# Fitting a nanobody to the helices of an ArsR family regulator

How does a binder cover an oily surface while satisfying the charges around it? This is the problem on the ArsR family transcriptional regulator from Corynebacterium renale, where a largely helical site mixes hydrophobic side chains with acidic and basic ones.

The target sequence: MPYSSRGDSVSPASVLLSAISSPLRMQLIFLLADGNRTVGEMVQAVAKSQPLVSQNLKILKETGVVTCTRQGRAMIYHLNKTSVLDLIALAHKIAVEESPSLEDF

The starting nanobody: DVQLVESGGGVVQPGGSLRLSCVASGYSISYLSTGWYRQAPGKEREKVAHIYLLGFTEYADSAKGRFTISRDESKNTVYLQMNSLRPEDTAAYYCRATRPSRGLEYWGQGTLVTVSS

Modelled complex:
Amino acid sequence: MPYSSRGDSVSPASVLLSAISSPLRMQLIFLLADGNRTVGEMVQAVAKSQPLVSQNLKILKETGVVTCTRQGRAMIYHLNKTSVLDLIALAHKIAVEESPSLEDF
Amino acid sequence: DVQLVESGGGVVQPGGSLRLSCVASGYSISYLSTGWYRQAPGKEREKVAHIYLLGFTEYADSAKGRFTISRDESKNTVYLQMNSLRPEDTAAYYCRATRPSRGLEYWGQGTLVTVSS
């Protein structure tokens, strides 16, 4: 394993958070929460290149956040771990909370 | 329990503008996926515009460049600004909100938009 980073056993939480942290990947998750879609439909919705969208869908698929199925000649993507929506919402809520008072330290 | 109330519909000349409002109660729109749909007589209901969690927006082709969806979290309200209105925009307009992780869906009562001379 001559690579710079070991395949160390990071927590499954760390893997999941890494997969959903990208703004593009969050947009793909939101689209799929609203309905199943082809890659082409998602490309149109996010206005990014198809190779970039496909690469980011692969990341989400590898962690099980999304899945895909074949329907005829089309590959249809599905949101699988729907609880990531609650996680993103909580992360946003935390990020916008007011900072603790400086008197508290 | 989430409730949605639309307003702002009316009769307008071609080329005119209207702003639709959807006031939510019972839950913060910051954590809802919210959109506008429309249904003309004899047609299927269609999505017009959508605003997702964190503010990402999506528009139908028929709305791009003319309509803008936005929200004001302090008023718990989602807006649809409709400019350059055409007779084919005549429809009942409905606000829809979802809590996708919960599988919960809410619809407003609708507001009528008529574009005619």
């Amino acid at each position: 394993m001559p690579y710079s980073s070991r395949g160390d056993s990071v927590s499954p939480a760390s893997v999941l958070l890494s997969a959903i942290s990208s703004p593009l990947r969050m947009q793909l998750i939101f689209l799929l929460a609203d309905g199943n879609r082809t890659v082409g439909e998602m490309v149109q919705a996010v206005a990014k290149s198809q190779p970039l969208v496909s690469q980011n869908l692969k990341i989400l698929k590898e962690t099980g956040v999304v899945t895909c199925t074949r329907q005829g000649r089309a590959m249809i993507y599905h949101l699988n771990k729907t609880s990531v929506l609650d996680l993103i919402a909580l992360a946003h809520k935390i990020a916008v909370e007011e900072s603790p008072s400086l008197e508290d330290f | 329990d989430v409730q949605l109330v639309e307003s702002g519909g009316g009769v307008v000349q071609p080329g005119g503008s209207l702003r639709l409002s959807c006031v939510a109660s019972g839950y913060s729109i910051s954590y809802l996926s919210t959109g506008w749909y429309r249904q003309a007589p004899g047609k299927e209901r269609e999505k017009v515009a959508h605003i997702y969690l964190l503010g990402f927006t999506e528009y139908a082709d028929s709305a791009k460049g003319r309509f803008t969806i936005s929200r004001d979290e302090s008023k718990n309200t989602v807006y649809l600004q409709m400019n350059s209105l055409r007779p084919e925009d005549t429809a009942a307009y409905y606000c829809r909100a979802t809590r996708p992780s919960r599988g919960l869906e809410y619809w407003g009562q609708g507001t009528l938009v008529t574009v005619s001379s």

Residues are numbered sequentially along each chain, without an antibody numbering scheme. Every structure here is predicted, and every outcome is computed from those predictions rather than measured. Each variant is compared with its parent, the best design so far.

## 1. E58Y

What happens when a CDR2 glutamate becomes aromatic? E58Y gives a far poorer predicted binder. The parent's E58 forms a salt bridge with target R37, while lying near the like-charged target D34. The variant has no reliable pose, but tyrosine cannot keep that ion pair, which may outweigh any relief from repulsion.

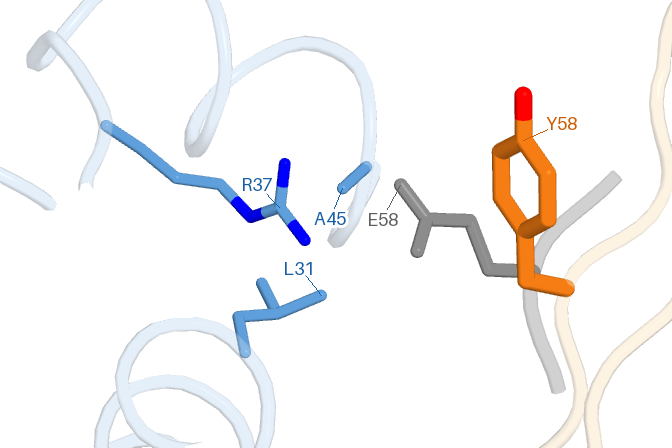
E58Y beside target L31, R37 and A45, with the old side chain gray, the new one orange and the target's residues blue. Throughout, dashed lines are the polar contacts of just the one model drawn; some don't hold up in repeat predictions, and the text doesn't count them.

## 2. Y52R, L53G, R96I

How do Y52R and L53G in CDR2 fare alongside R96I in CDR3? The result is a far poorer predicted binder, with no trustworthy pose. In the parent, Y52 lies against target F30, L31 and D34 and hydrogen-bonds to D34 and R37. Binder L53 touches target F30, I88 and A89, and binder R96 pairs with D34. Packing and charge change together, so no single mutation can be blamed.

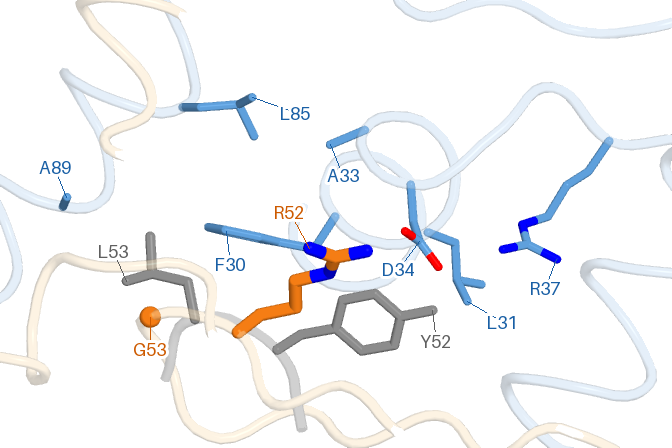
Y52R and L53G near target F30, L31, A33, D34, R37, L85 and A89.

## 3. R96H

Can histidine stand in for arginine in CDR3? R96H makes a poorer predicted binder. The salt bridge to target D34 disappears, and H96 finds no lasting contact. Shorter and mostly neutral, histidine probably lacks both the reach and the charge.

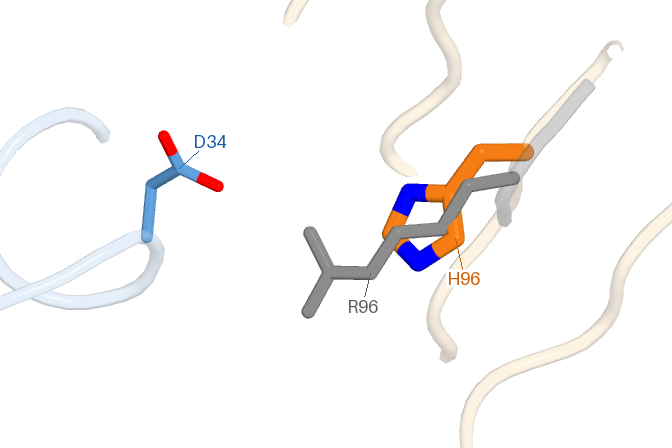
R96H and target D34.

## 4. L53F, L54I, S101L

What of L53F and L54I in CDR2, with S101L in CDR3? This variant is a much poorer predicted binder. The parent's L53 and L54 flank target F30, with L54 also reaching H92, while its S101 hydrogen-bonds to target D86. Altered shapes or the missing hydroxyl could be responsible, but the pose is too uncertain to tell.

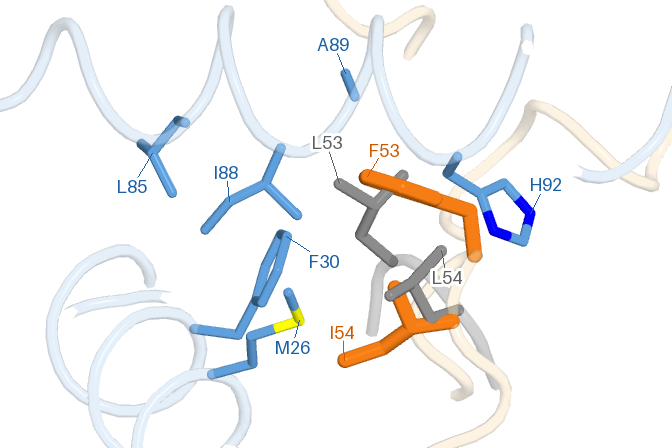
L53F and L54I among target M26, F30, L85, I88, A89 and H92.

## 5. Y31D, S33Q, L53M

What follows from Y31D and S33Q in CDR1, plus L53M in CDR2? Together they give a better predicted binder, which becomes the parent. Flexible M53 keeps leucine's contacts and adds target L85. Q33 hydrogen-bonds to the backbone of target F30, where serine had no stable contact. D31 gives up tyrosine's packing against target A89 and K93 and only grazes K93. Binder H50 also gains a hydrogen bond to target D34, and binder E58 no longer sits close to that acid. The credit belongs to the set.

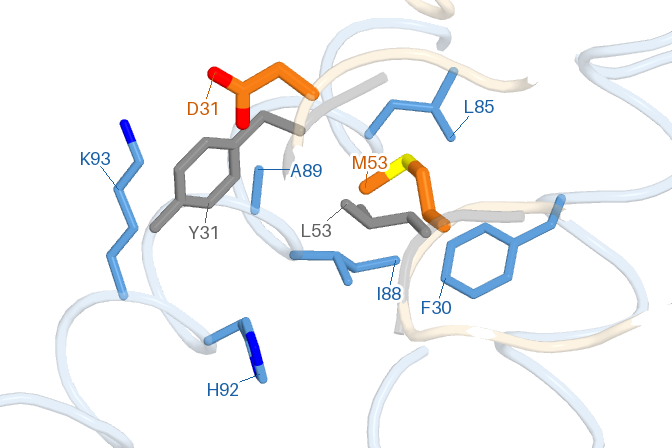
L53M and Y31D with target F30, L85, I88, A89, H92 and K93.

## 6. Q33S, Y52H, M53L

Suppose Q33S and M53L restore two original residues while Y52H shrinks a ring? We get a poorer predicted binder. S33 loses the backbone hydrogen bond, L53 touches only target F30, and H52 keeps its packing but loses the bond to target R37. Binder H50 also lets go of target D34. Any of these losses could contribute.

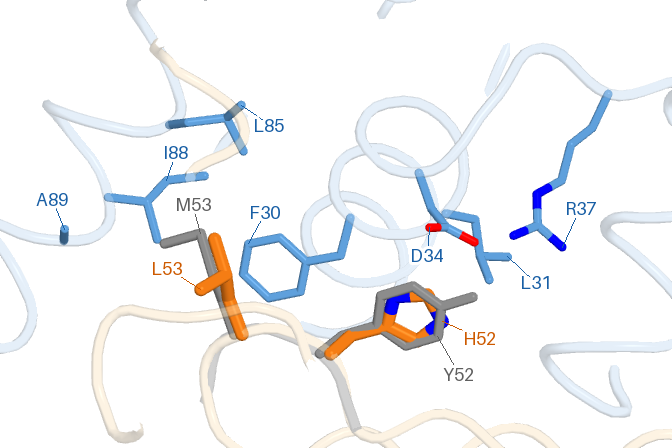
Y52H and M53L near target F30, L31, D34, R37, L85, I88 and A89.

## 7. I29L

Does swapping isomers in CDR1 matter? I29L leaves predicted binding about the same, and the parent stays. Neither side chain holds a contact with the target. Elsewhere, binder Q33 and H50 lose their hydrogen bonds, while binder F56 gains target F30 and binder R99 pairs with target D86. Contacts can evidently shuffle with little net effect.

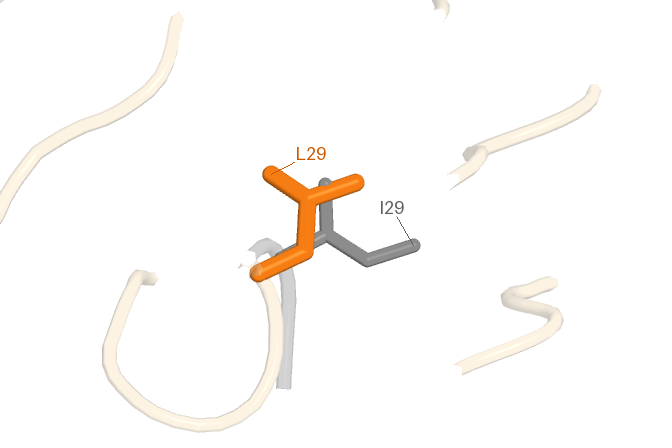
I29L, with no target residue close enough to be drawn.

## 8. F56D, R96M, P100G

How does the design take F56D in CDR2, with R96M and P100G in CDR3? It becomes a far poorer predicted binder and has no dependable pose. The parent rests F56 on target Q27 and L31, pairs R96 with D34, and sets P100 against L85. An acid facing leucine, a lost charge and a looser loop are all plausible costs.

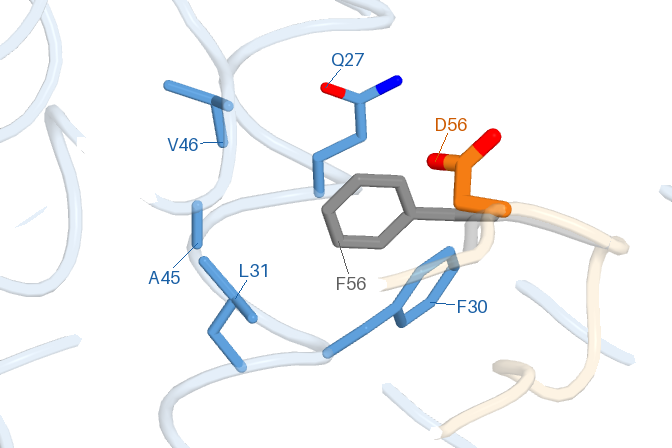
F56D, laid onto the parent's pose, near target Q27, F30, L31, A45 and V46.

## 9. Q33D, H50Y, S101L

What about one mutation per loop: Q33D, H50Y and S101L? A much poorer predicted binder results. D33 and Y50 merely brush target F30 and D34, respectively, where their predecessors made hydrogen bonds. L101 trades its bond to target D86 for packing against L85, D86 and A89, while binder M53 and P100 lose L85. The new packing apparently cannot repay the combined losses.

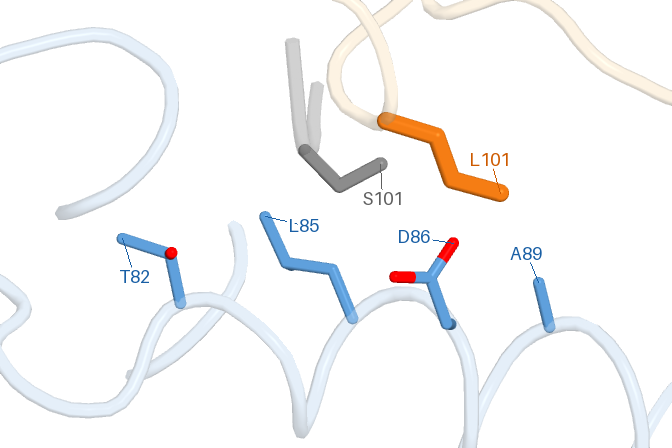
S101L against target T82, L85, D86 and A89.

## 10. Y52N

Can a small amide replace this CDR2 tyrosine? Y52N is a far poorer predicted binder. N52 retains target F30 but loses L31, D34 and the hydrogen bond to R37, and binder F56 also slips off L31. The large ring seems to span hydrophobic and charged ground in a way asparagine cannot.

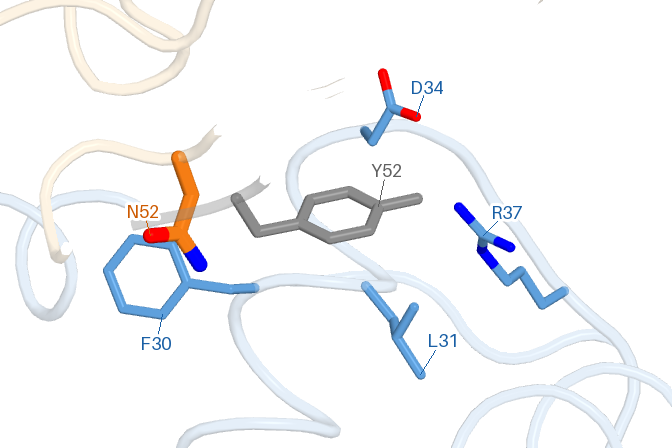
Y52N with target F30, L31, D34 and R37.

## 11. E58V, R96F, S101D

What if E58V in CDR2 accompanies R96F and S101D in CDR3? The combination is a far poorer predicted binder, with no credible pose. It removes the groups that form salt bridges with target R37 and D34, and replaces the hydroxyl bonded to target D86 with a like charge. Each is a plausible liability.

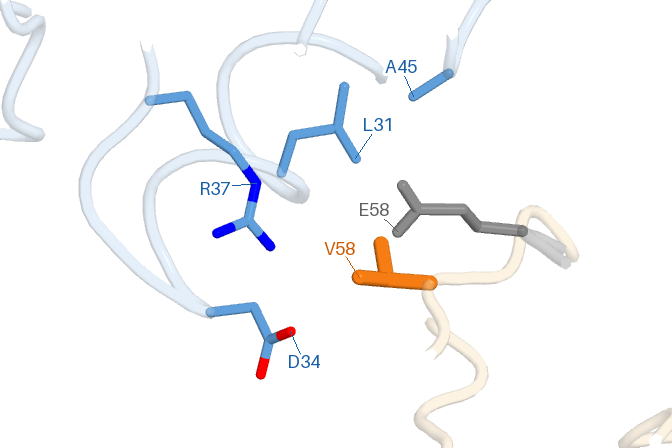
E58V near target L31, D34, R37 and A45.

## 12. H50V, F56L, E58K

How does CDR2 respond to H50V, F56L and E58K? These yield a much poorer predicted binder that cannot be placed with confidence. Valine cannot keep H50's hydrogen bond to target D34, leucine offers target Q27 and L31 less surface, and lysine would face the positive target R37. Their separate costs are unknown.

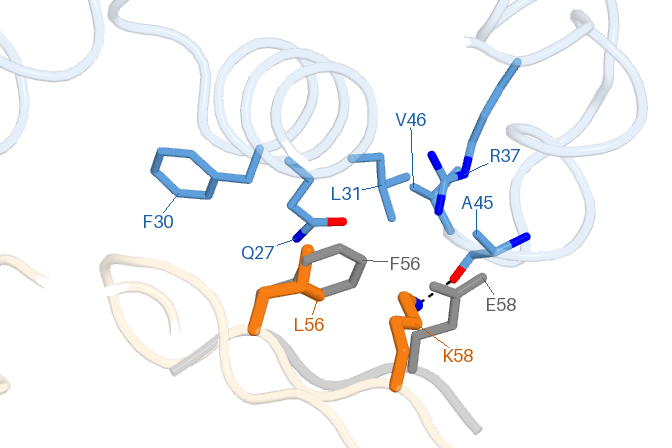
F56L and E58K near target Q27, F30, L31, R37, A45 and V46.

## 13. Y52R

What does Y52R do on its own in CDR2? It makes a far poorer predicted binder, with no settled pose. Arginine could in principle pair with target D34, but it gives up the ring on F30 and L31 and brings positive charge toward R37. As with asparagine, losing tyrosine's shape probably matters.

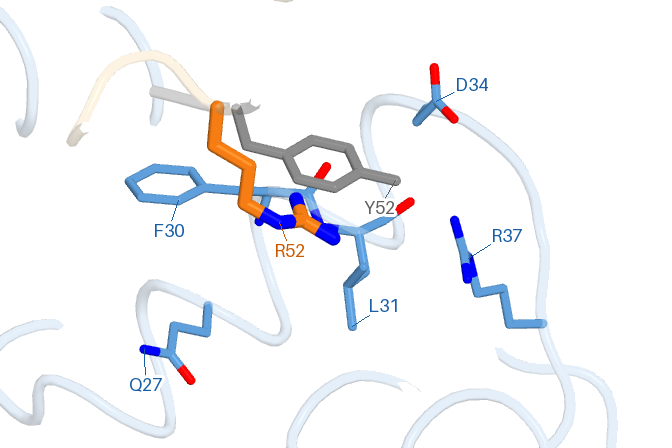
Y52R, laid onto the parent's pose, near target Q27, F30, L31, D34 and R37.

## 14. S101N

And a larger polar residue in CDR3? With S101N, the nanobody is a poorer predicted binder. N101 keeps the hydrogen bond to target D86, adds one to T82, and packs against both. These contacts do not explain the decline.

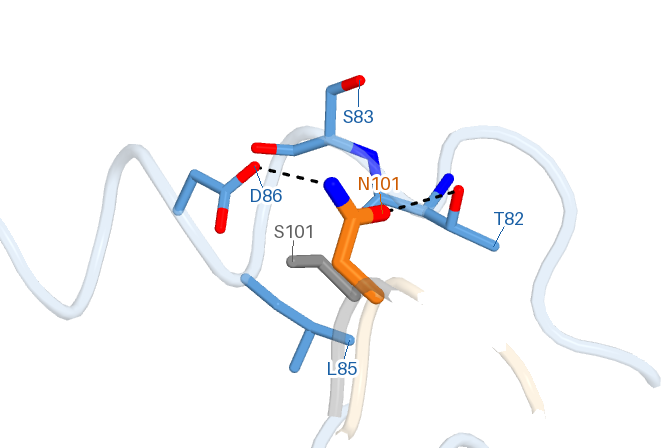
S101N beside target T82, S83, L85 and D86.

## 15. L54F

What does an aromatic ring do at position 54 of CDR2? L54F produces a better predicted binder and is carried forward. Leucine touches target F30 and H92; phenylalanine keeps both and adds M26 and I88, probably filling this hydrophobic patch more completely. Binder F56 also gains F30, and the improvement comes despite binder Q33 losing its backbone bond.

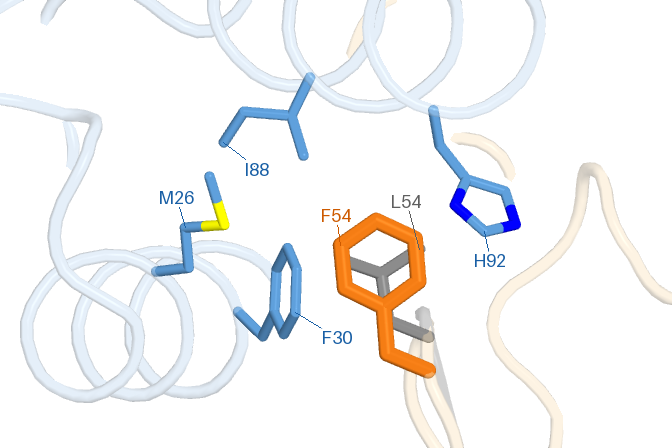
L54F among target M26, F30, I88 and H92.

## 16. F56Y

How much difference can one hydroxyl in CDR2 make? F56Y is a far poorer predicted binder. In this parent, F56 contacts target Q27, F30, L31 and V46, whereas Y56 keeps only Q27 and F30. The hydroxyl probably fits badly among the aliphatic side chains and displaces the ring.

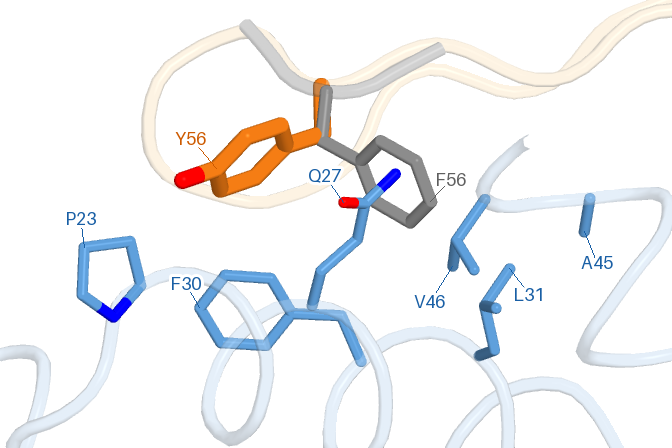
F56Y near target P23, Q27, F30, L31, A45 and V46.

## 17. H50N

What if the CDR2 histidine becomes an amide? H50N gives a better predicted binder and is kept. In this parent, H50 only leans on target D34, whereas N50 hydrogen-bonds to it, and binder Y52 gives up its own bond to that acid. The compact amide may be the better-placed donor.

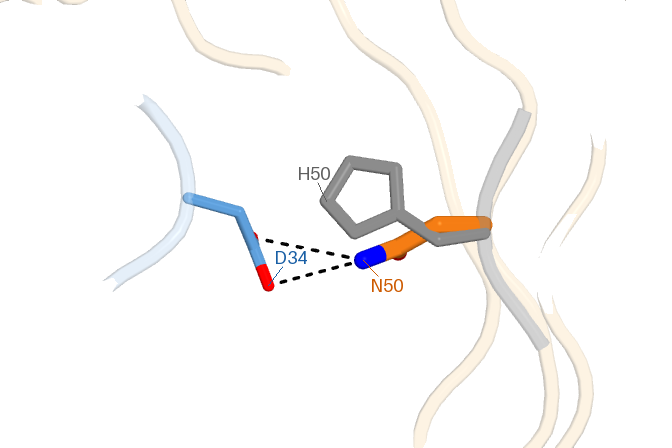
H50N and target D34.

## What this target wants

The best design carries Y31D, S33Q, H50N, L53M and L54F, and is a far better predicted binder than the starting nanobody.

Its sequence: DVQLVESGGGVVQPGGSLRLSCVASGYSISDLQTGWYRQAPGKEREKVANIYMFGFTEYADSAKGRFTISRDESKNTVYLQMNSLRPEDTAAYYCRATRPSRGLEYWGQGTLVTVSS

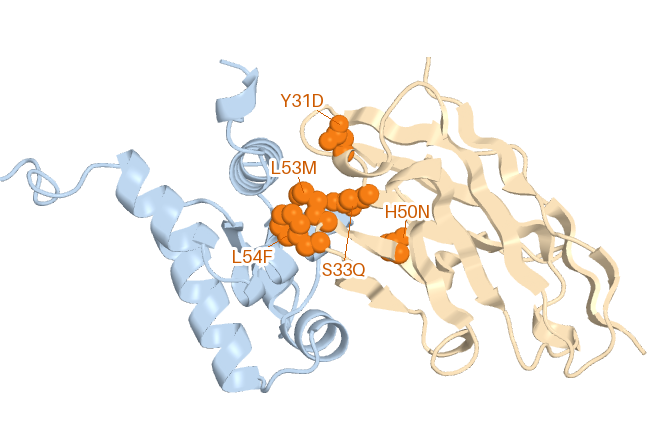
The final complex, with the target pale blue, the binder pale orange and side chains that differ from the start as orange spheres.

The predictions favor a hydrophobic CDR2 gathered around target F30. They prefer tyrosine at binder position 52 and phenylalanine at 54 and 56, reaching target M26, L31, I88 and H92 between them. Methionine at 53 extends to target L85, though it is never tested alone.

Around this core, they favor complementary polar groups. Binder N50, R96 and framework K47 meet target D34, and binder E58 pairs with R37. Binder R99 and the small S101 engage target D86, while binder D31 ends in a salt bridge with K93.

The modelled results argue against replacing the tyrosine at 52, adding a hydroxyl at 56, enlarging 101, or removing the charges at 58 and 96. Here, added bulk helps predicted binding when it covers more of the hydrophobic core, but extra contacts alone are no guarantee.